Engineer: The target is the nucleotide exchange factor GrpE from Verrucomicrobiaceae, possibly just one domain: MQQLRTLRASFEDILAQHGVTEFKVRPDTEVDIALRQRIAVVENRSGTGKTRVTECYRPGYLYAPGDGREIVLRKVEVKTSSE

The starting design is a 66-residue minibinder: HPESMTSRSIRRLLSKLIQLLSKLKSLQQKPAEEDTEDGDEEIEEVSEQVVEIIDQLFDYLDKEEQ

Predicted structure:
Amino acid sequence: MQQLRTLRASFEDILAQHGVTEFKVRPDTEVDIALRQRIAVVENRSGTGKTRVTECYRPGYLYAPGDGREIVLRKVEVKTSSE
Amino acid sequence: HPESMTSRSIRRLLSKLIQLLSKLKSLQQKPAEEDTEDGDEEIEEVSEQVVEIIDQLFDYLDKEEQ
Repeated sequence: MQQLRTLRASFEDILAQHGVTEFKVRPDTEVDIALRQRIAVVENRSGTGKTRVTECYRPGYLYAPGDGREIVLRKVEVKTSSE
Repeated sequence: HPESMTSRSIRRLLSKLIQLLSKLKSLQQKPAEEDTEDGDEEIEEVSEQVVEIIDQLFDYLDKEEQ
């Protein structure tokens, strides 16, 4: 059998098999309590409005051991705005 | 120079990664410790070790794929 997958993709499959997945945040996502636990704000434009993600600089990783809970291994690095 | 980094080092890092993930699962399953901040700090410390190993493995694998 011929596979064209990279070694990187095989490692990503191993991570997923053990419950480790990449996490990203789309632009314009409102920052609620749950999301605040998963992001690291690198830059923020202050204002009086609701805080939302404007850019995702680096994805994070989540670990789901299988009991419905999760651990944030690495927070997503984002820019936010409340303007 | 170190061609020996390929299989032996990958296996060691993967084994350590899996060990640390098991430790995180165990630490998460301690509901009686919700009042202690020491448990949360240990979870953060082990999580950082996991990310470091993941980063090392990706870096090595990217070099091997050239």

What does the site look like?

Analyst: The target offers a helical face around L7, R8, F11, L15 and H18, beside strands carrying V20, Y61, Y63, I71, L73 and R74. The binder lays two helices across them. All structures and binding effects here come from computation, not experiment.

Engineer: Does the I54->W variant hold onto the target as well as the start?

Analyst: No, it's predicted to hold on far less well. I54, in the binder's second helix, nestles against target L15 and Y61. With tryptophan there's no reliable pose, probably because its large rings don't fit.

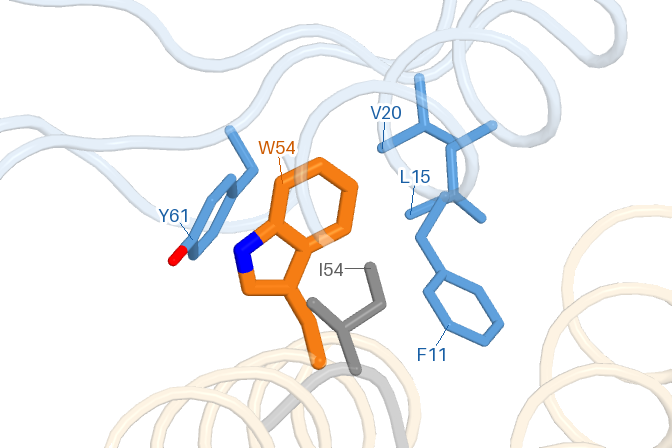
I54->W near target F11, L15, V20 and Y61, with the old side chain gray, the new orange and the target blue. These views use one predicted model apiece and draw its polar contacts as dashes; the text counts only contacts that most of the models share.

Engineer: Are L21->Y, L24->T and V51->T expected to increase affinity?

Analyst: No, a large decrease is expected. First-helix L21 and L24 cover target V20, Y63 and I71, while second-helix V51 meets target L73 and R74. The variant finds no convincing placement. Each mutation adds a hydroxyl that may be costly to bury.

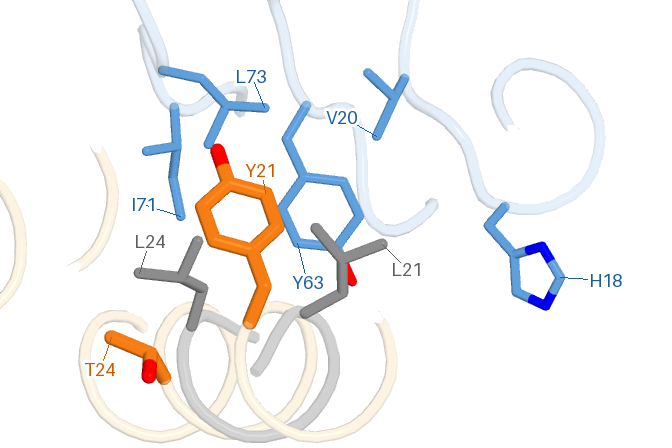
L21->Y and L24->T laid onto the earlier pose, near target H18, V20, Y63, I71 and L73.

Engineer: Would you keep L17->F, L21->K and E65->K?

Analyst: Drop them; predicted binding suffers. In the first helix, residue 17 moves from target F11 to L15, H18 and V20. Binder K21 loses leucine's contact with target V20 and its backbone hydrogen bond to Y63, while K65, ending the second helix, lets go entirely. Putting charge at hydrophobic position 21 is one plausible cause.

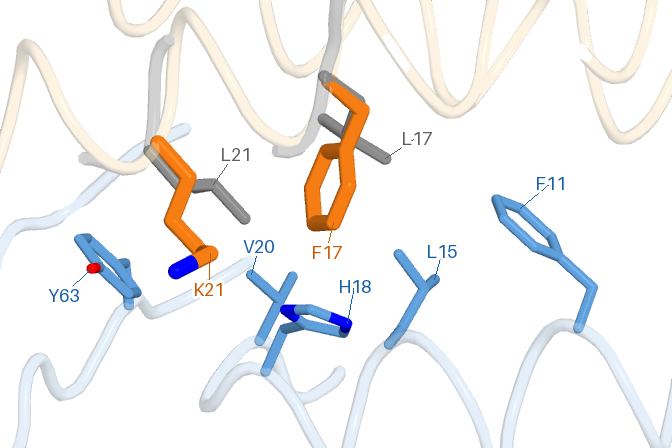
L17->F and L21->K near target F11, L15, H18, V20 and Y63.

Engineer: What's the verdict on L17->N, L24->Y and F58->Y?

Analyst: Unfavourable, with much weaker predicted binding. Binder N17 leaves target F11 and only grazes L15, while Y24 adds target L73. Second-helix Y58 hydrogen-bonds to target E12 but gives up phenylalanine's packing against R8 and L15. Backbone bonds to target Y63 and R69 also disappear, so the gains apparently don't cover the losses.

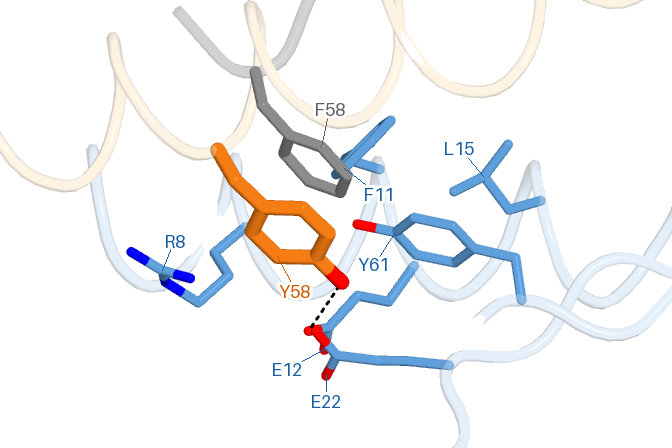
F58->Y among target R8, F11, E12, L15, E22 and Y61.

Engineer: Does E65->A hold on as well as the baseline?

Analyst: Yes, about as well in the prediction. The glutamate touches target T6 and hydrogen-bonds to the backbone of L7 and R8, whereas alanine merely brushes target L4. Those peripheral bonds seem dispensable, perhaps because water can replace them. E65 stays.

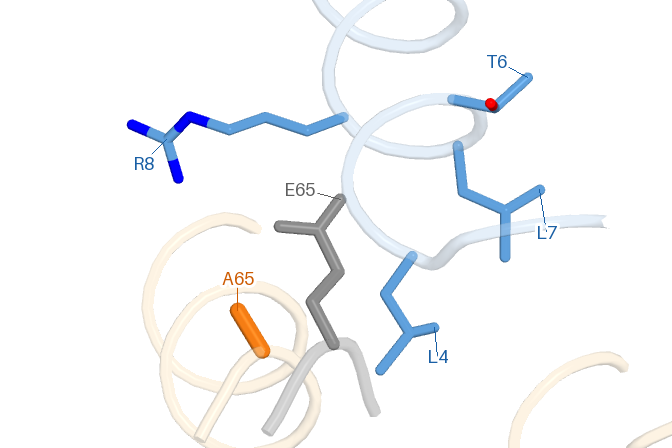
E65->A near target L4, T6, L7 and R8.

Engineer: Should L17->M, P31->V and L61->V raise affinity?

Analyst: Yes, an increase is expected, and this becomes the baseline. Flexible M17 trades target F11 for L15. The smaller V61, in the second helix, goes from target L7 and F11 to L7 and R8. First-helix residue 31 has no lasting contact either way, though removing proline may steady the helix. A few contacts elsewhere vanish, and no mutation can take sole credit.

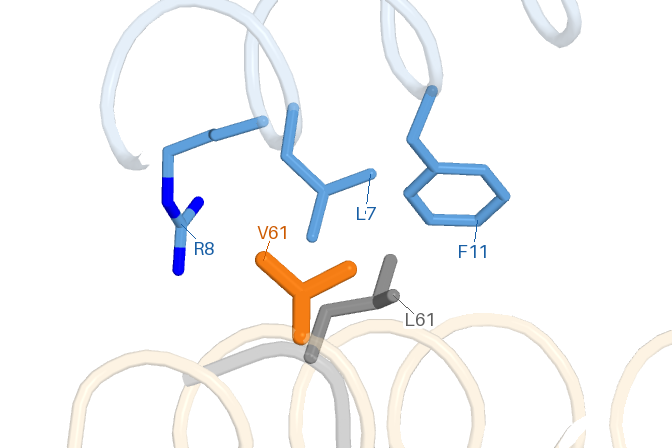
L61->V beside target L7, R8 and F11.

Engineer: Keep or drop K25->V, V51->L and D62->E?

Analyst: Drop them; modelled binding weakens. First-helix V25 adds target Y63 to P65, and binder L51 adds target Y61. But second-helix E62 loses aspartate's salt bridge to target R8, and binder Q28 loses its bond to target E70's backbone. Those polar losses may outweigh the extra packing.

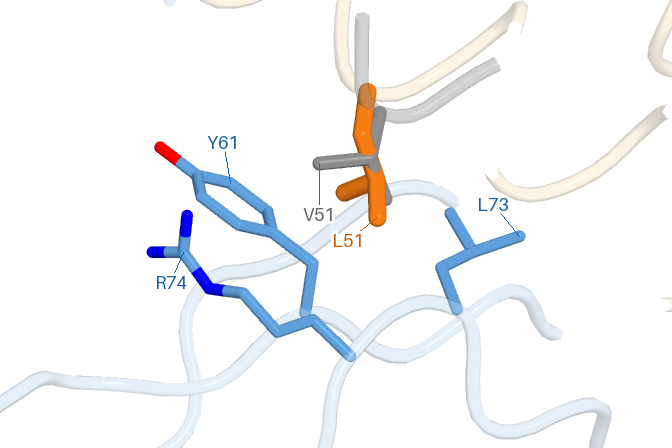
V51->L beside target Y61, L73 and R74.

Engineer: How do you judge D55->E?

Analyst: Favourable: predicted binding improves, so E55 joins the baseline. Both acids bridge from the second helix to target R74, and binder V51 now also reaches target Y61. The longer side chain may let the helix settle better while keeping the charge pair.

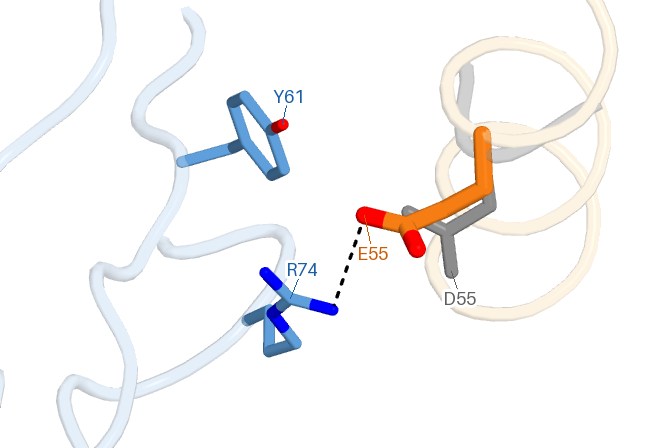
D55->E beside target Y61 and R74.

Engineer: With L21->F, is the hold as good as before?

Analyst: No, it's computed to be weaker. Phenylalanine retains target V20, Y63 and the backbone bond, and adds H18. Other binder residues gain contacts too, so contacts don't explain the decline. Leucine's shape may simply fit better.

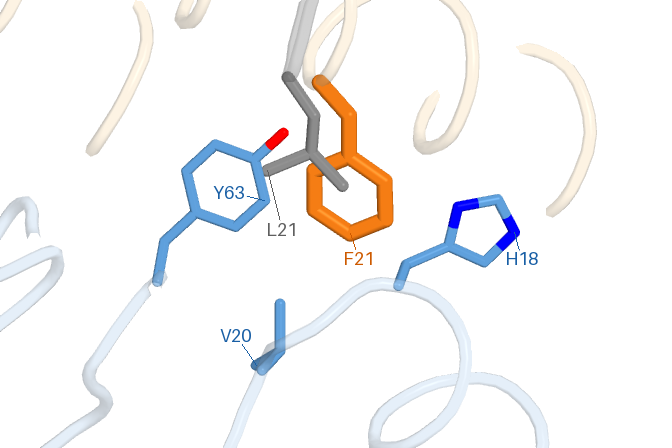
L21->F beside target H18, V20 and Y63.

Engineer: Is more affinity expected from I18->F, E55->L and E64->D?

Analyst: No, essentially no change is expected, so the baseline stands. First-helix F18 adds target I14 to H18, and second-helix D64 still touches target L7. Binder L55 forfeits the bridge to target R74. Either that bridge is expendable or the new packing compensates.

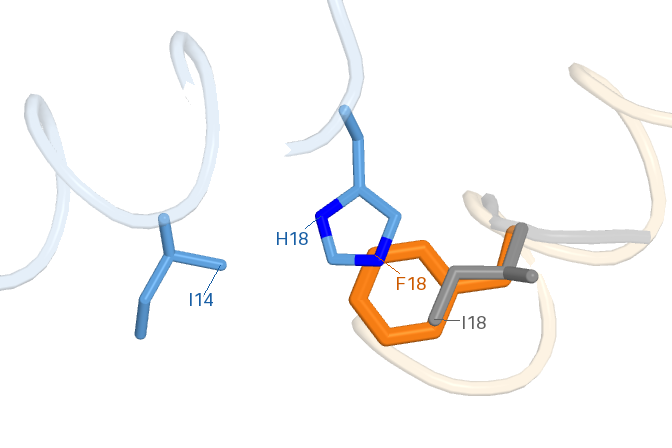
I18->F beside target I14 and H18.

Engineer: Would you keep L21->P, S47->R and E64->H?

Analyst: Drop them; predicted binding suffers badly and the pose shifts. Binder P21 swaps target V20 and Y63 for H18, and H64 leaves target L7. Second-helix R47 keeps serine's contact with target L73 and adds a bond to its backbone. Mid-helix proline, which disrupts helical hydrogen bonding, is a likely culprit.

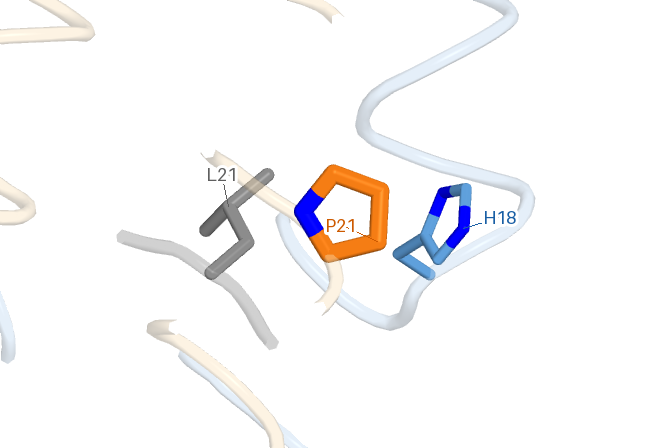
L21->P near target H18, with the old binder laid onto the new pose.

Engineer: What's the verdict on Q28->E, S47->L and L57->V?

Analyst: Strongly unfavourable in the prediction, with no trustworthy pose. In the baseline, first-helix Q28 lies against target R69 and I71 and bonds to E70's backbone, while second-helix L57 meets target F11. Glutamate lacks glutamine's side-chain hydrogen-bond donor, valine has less reach, and leucine may crowd target L73. Any could contribute.

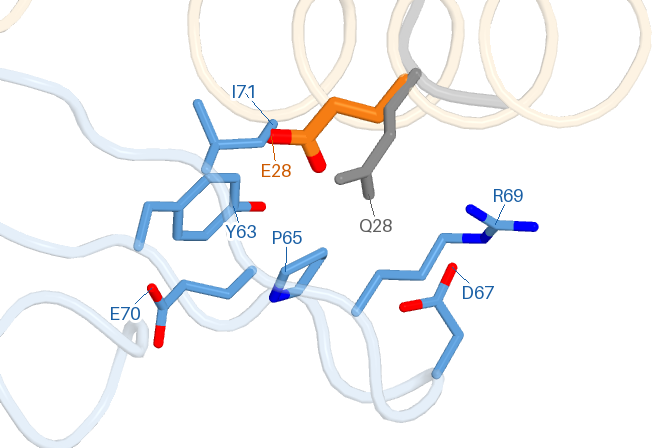
Q28->E laid onto the earlier pose, near target Y63, P65, D67, R69, E70 and I71.

Engineer: Does Q56->E still hold on as well?

Analyst: Yes, about equally in the model. This second-helix position makes no stable target contact with either residue, which probably explains the indifference to charge. Q56 stays.

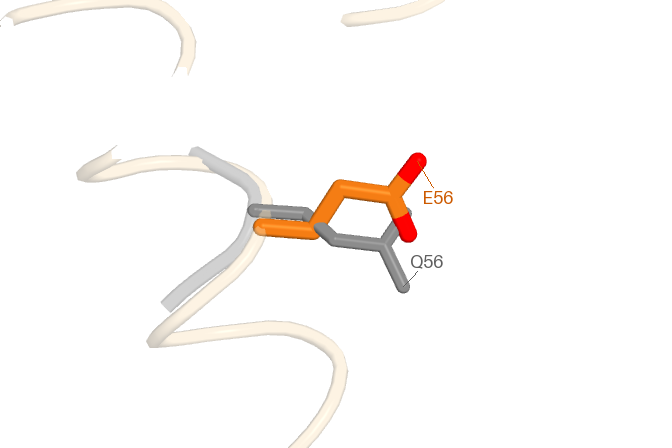
Q56->E, with no target residue close enough to draw.

Engineer: Are Q28->L, E55->D and E64->R expected to increase affinity?

Analyst: No, it's expected to stay about level, and the baseline remains. Binder L28 loses the bond to target E70, but packs against Y63 and I71 and makes a backbone bond to R69. Binder D55 still pairs with target R74, while R64 leaves target L7. New hydrophobic packing may offset the return to aspartate.

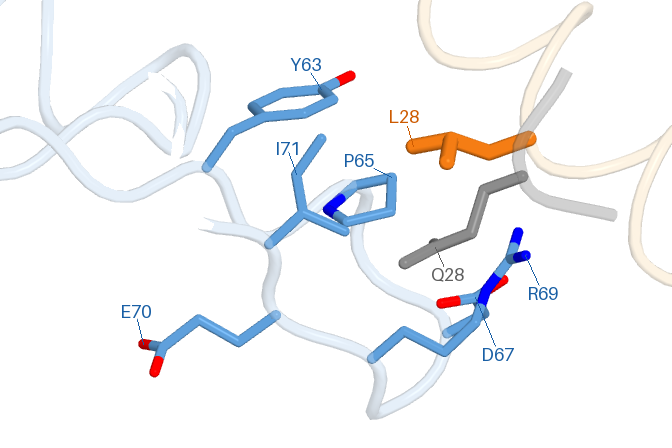
Q28->L near target Y63, P65, D67, R69, E70 and I71.

Engineer: Keep or drop L14->F, A32->V and S47->F?

Analyst: Drop them; computed binding falls sharply. In the first helix, F14 spreads from target F11 onto I14 and H18, and V32 loses a faint touch on target R69. Binder F47 adds target I71. However, binder I54 comes off target L15 and Q28 off R69, suggesting the rings prop the surfaces apart.

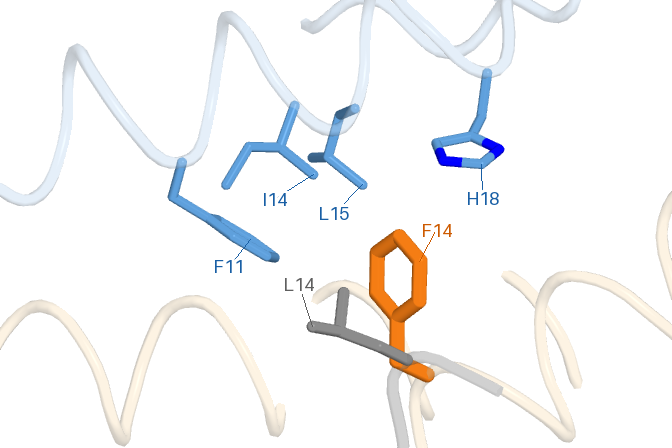
L14->F near target F11, I14, L15 and H18.

Engineer: And the verdict on I18->Y, S47->L and L57->I?

Analyst: Unfavourable, with far weaker predicted binding. Binder Y18 loses target H18, though I57 keeps target F11. The pose moves, with binder L47 reaching target V20 and Y63 while L21 loses V20 and its backbone bond to Y63. Bulk at 47 may displace the binder.

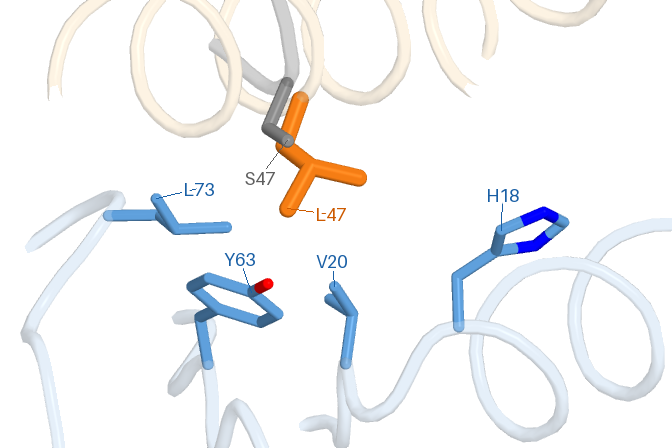
S47->L near target H18, V20, Y63 and L73, with the old binder laid onto the new pose.

Engineer: Do L24->E, E55->Q and E65->Y preserve the hold?

Analyst: No, it's predicted to weaken. Binder E24 keeps target Y63 and adds I71, placing charge against hydrophobic surface. Binder Q55 exchanges the bridge to target R74 for a hydrogen bond to Y61, and Y65 moves from target L7 and R8 to M1 and L4. Since other variants tolerate lost bonds at 55 and 65, E24 is my main suspect.

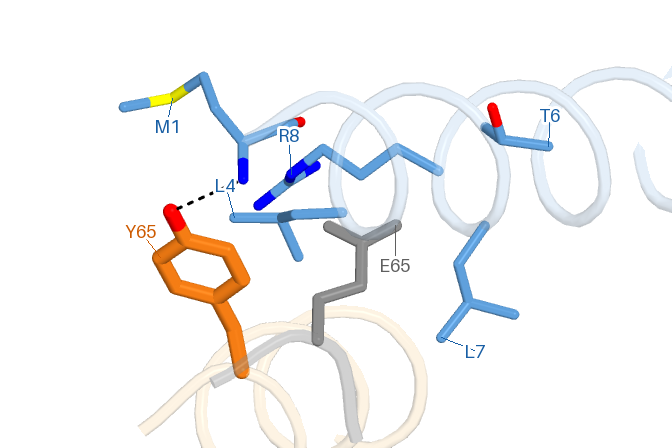
E65->Y near target M1, L4, T6, L7 and R8.

Engineer: Which design comes out best?

Analyst: The one carrying L17->M, P31->V, D55->E and L61->V, with a confidently modelled interface and far better predicted binding than the start: HPESMTSRSIRRLLSKMIQLLSKLKSLQQKVAEEDTEDGDEEIEEVSEQVVEIIEQLFDYVDKEEQ

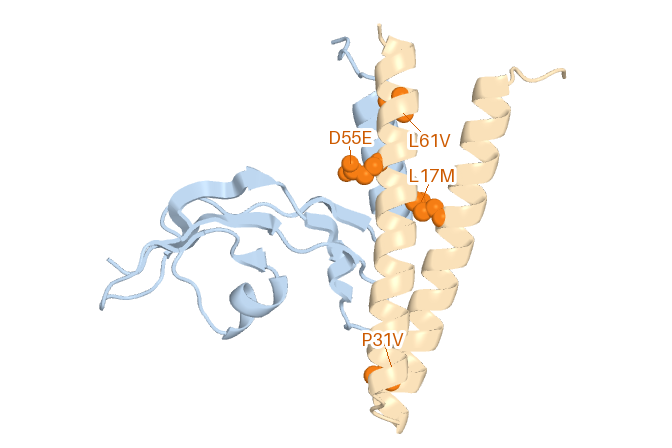
The final complex, target pale blue and binder pale orange, with changed side chains as orange spheres.

Engineer: So what does this target want from a binder?

Analyst: The predictions favour closely fitted hydrophobic side chains. Binder L14, M17, L57, F58 and V61 cover the target helix around F11 and L15, I54 spans target L15 and Y61, and L21, L24 and V51 cover the strands. At the rim, they favour binder D62 and E55 opposite target R8 and R74, though the latter bridge isn't essential. Binder positions 56, 64 and 65 look more forgiving.

They argue most directly against tryptophan at binder position 54 and phenylalanine at 21. Combined mutations also suggest keeping 47 small, and avoiding proline at 21 and charge at 21 or 24. Extra contacts alone don't ensure better predicted binding.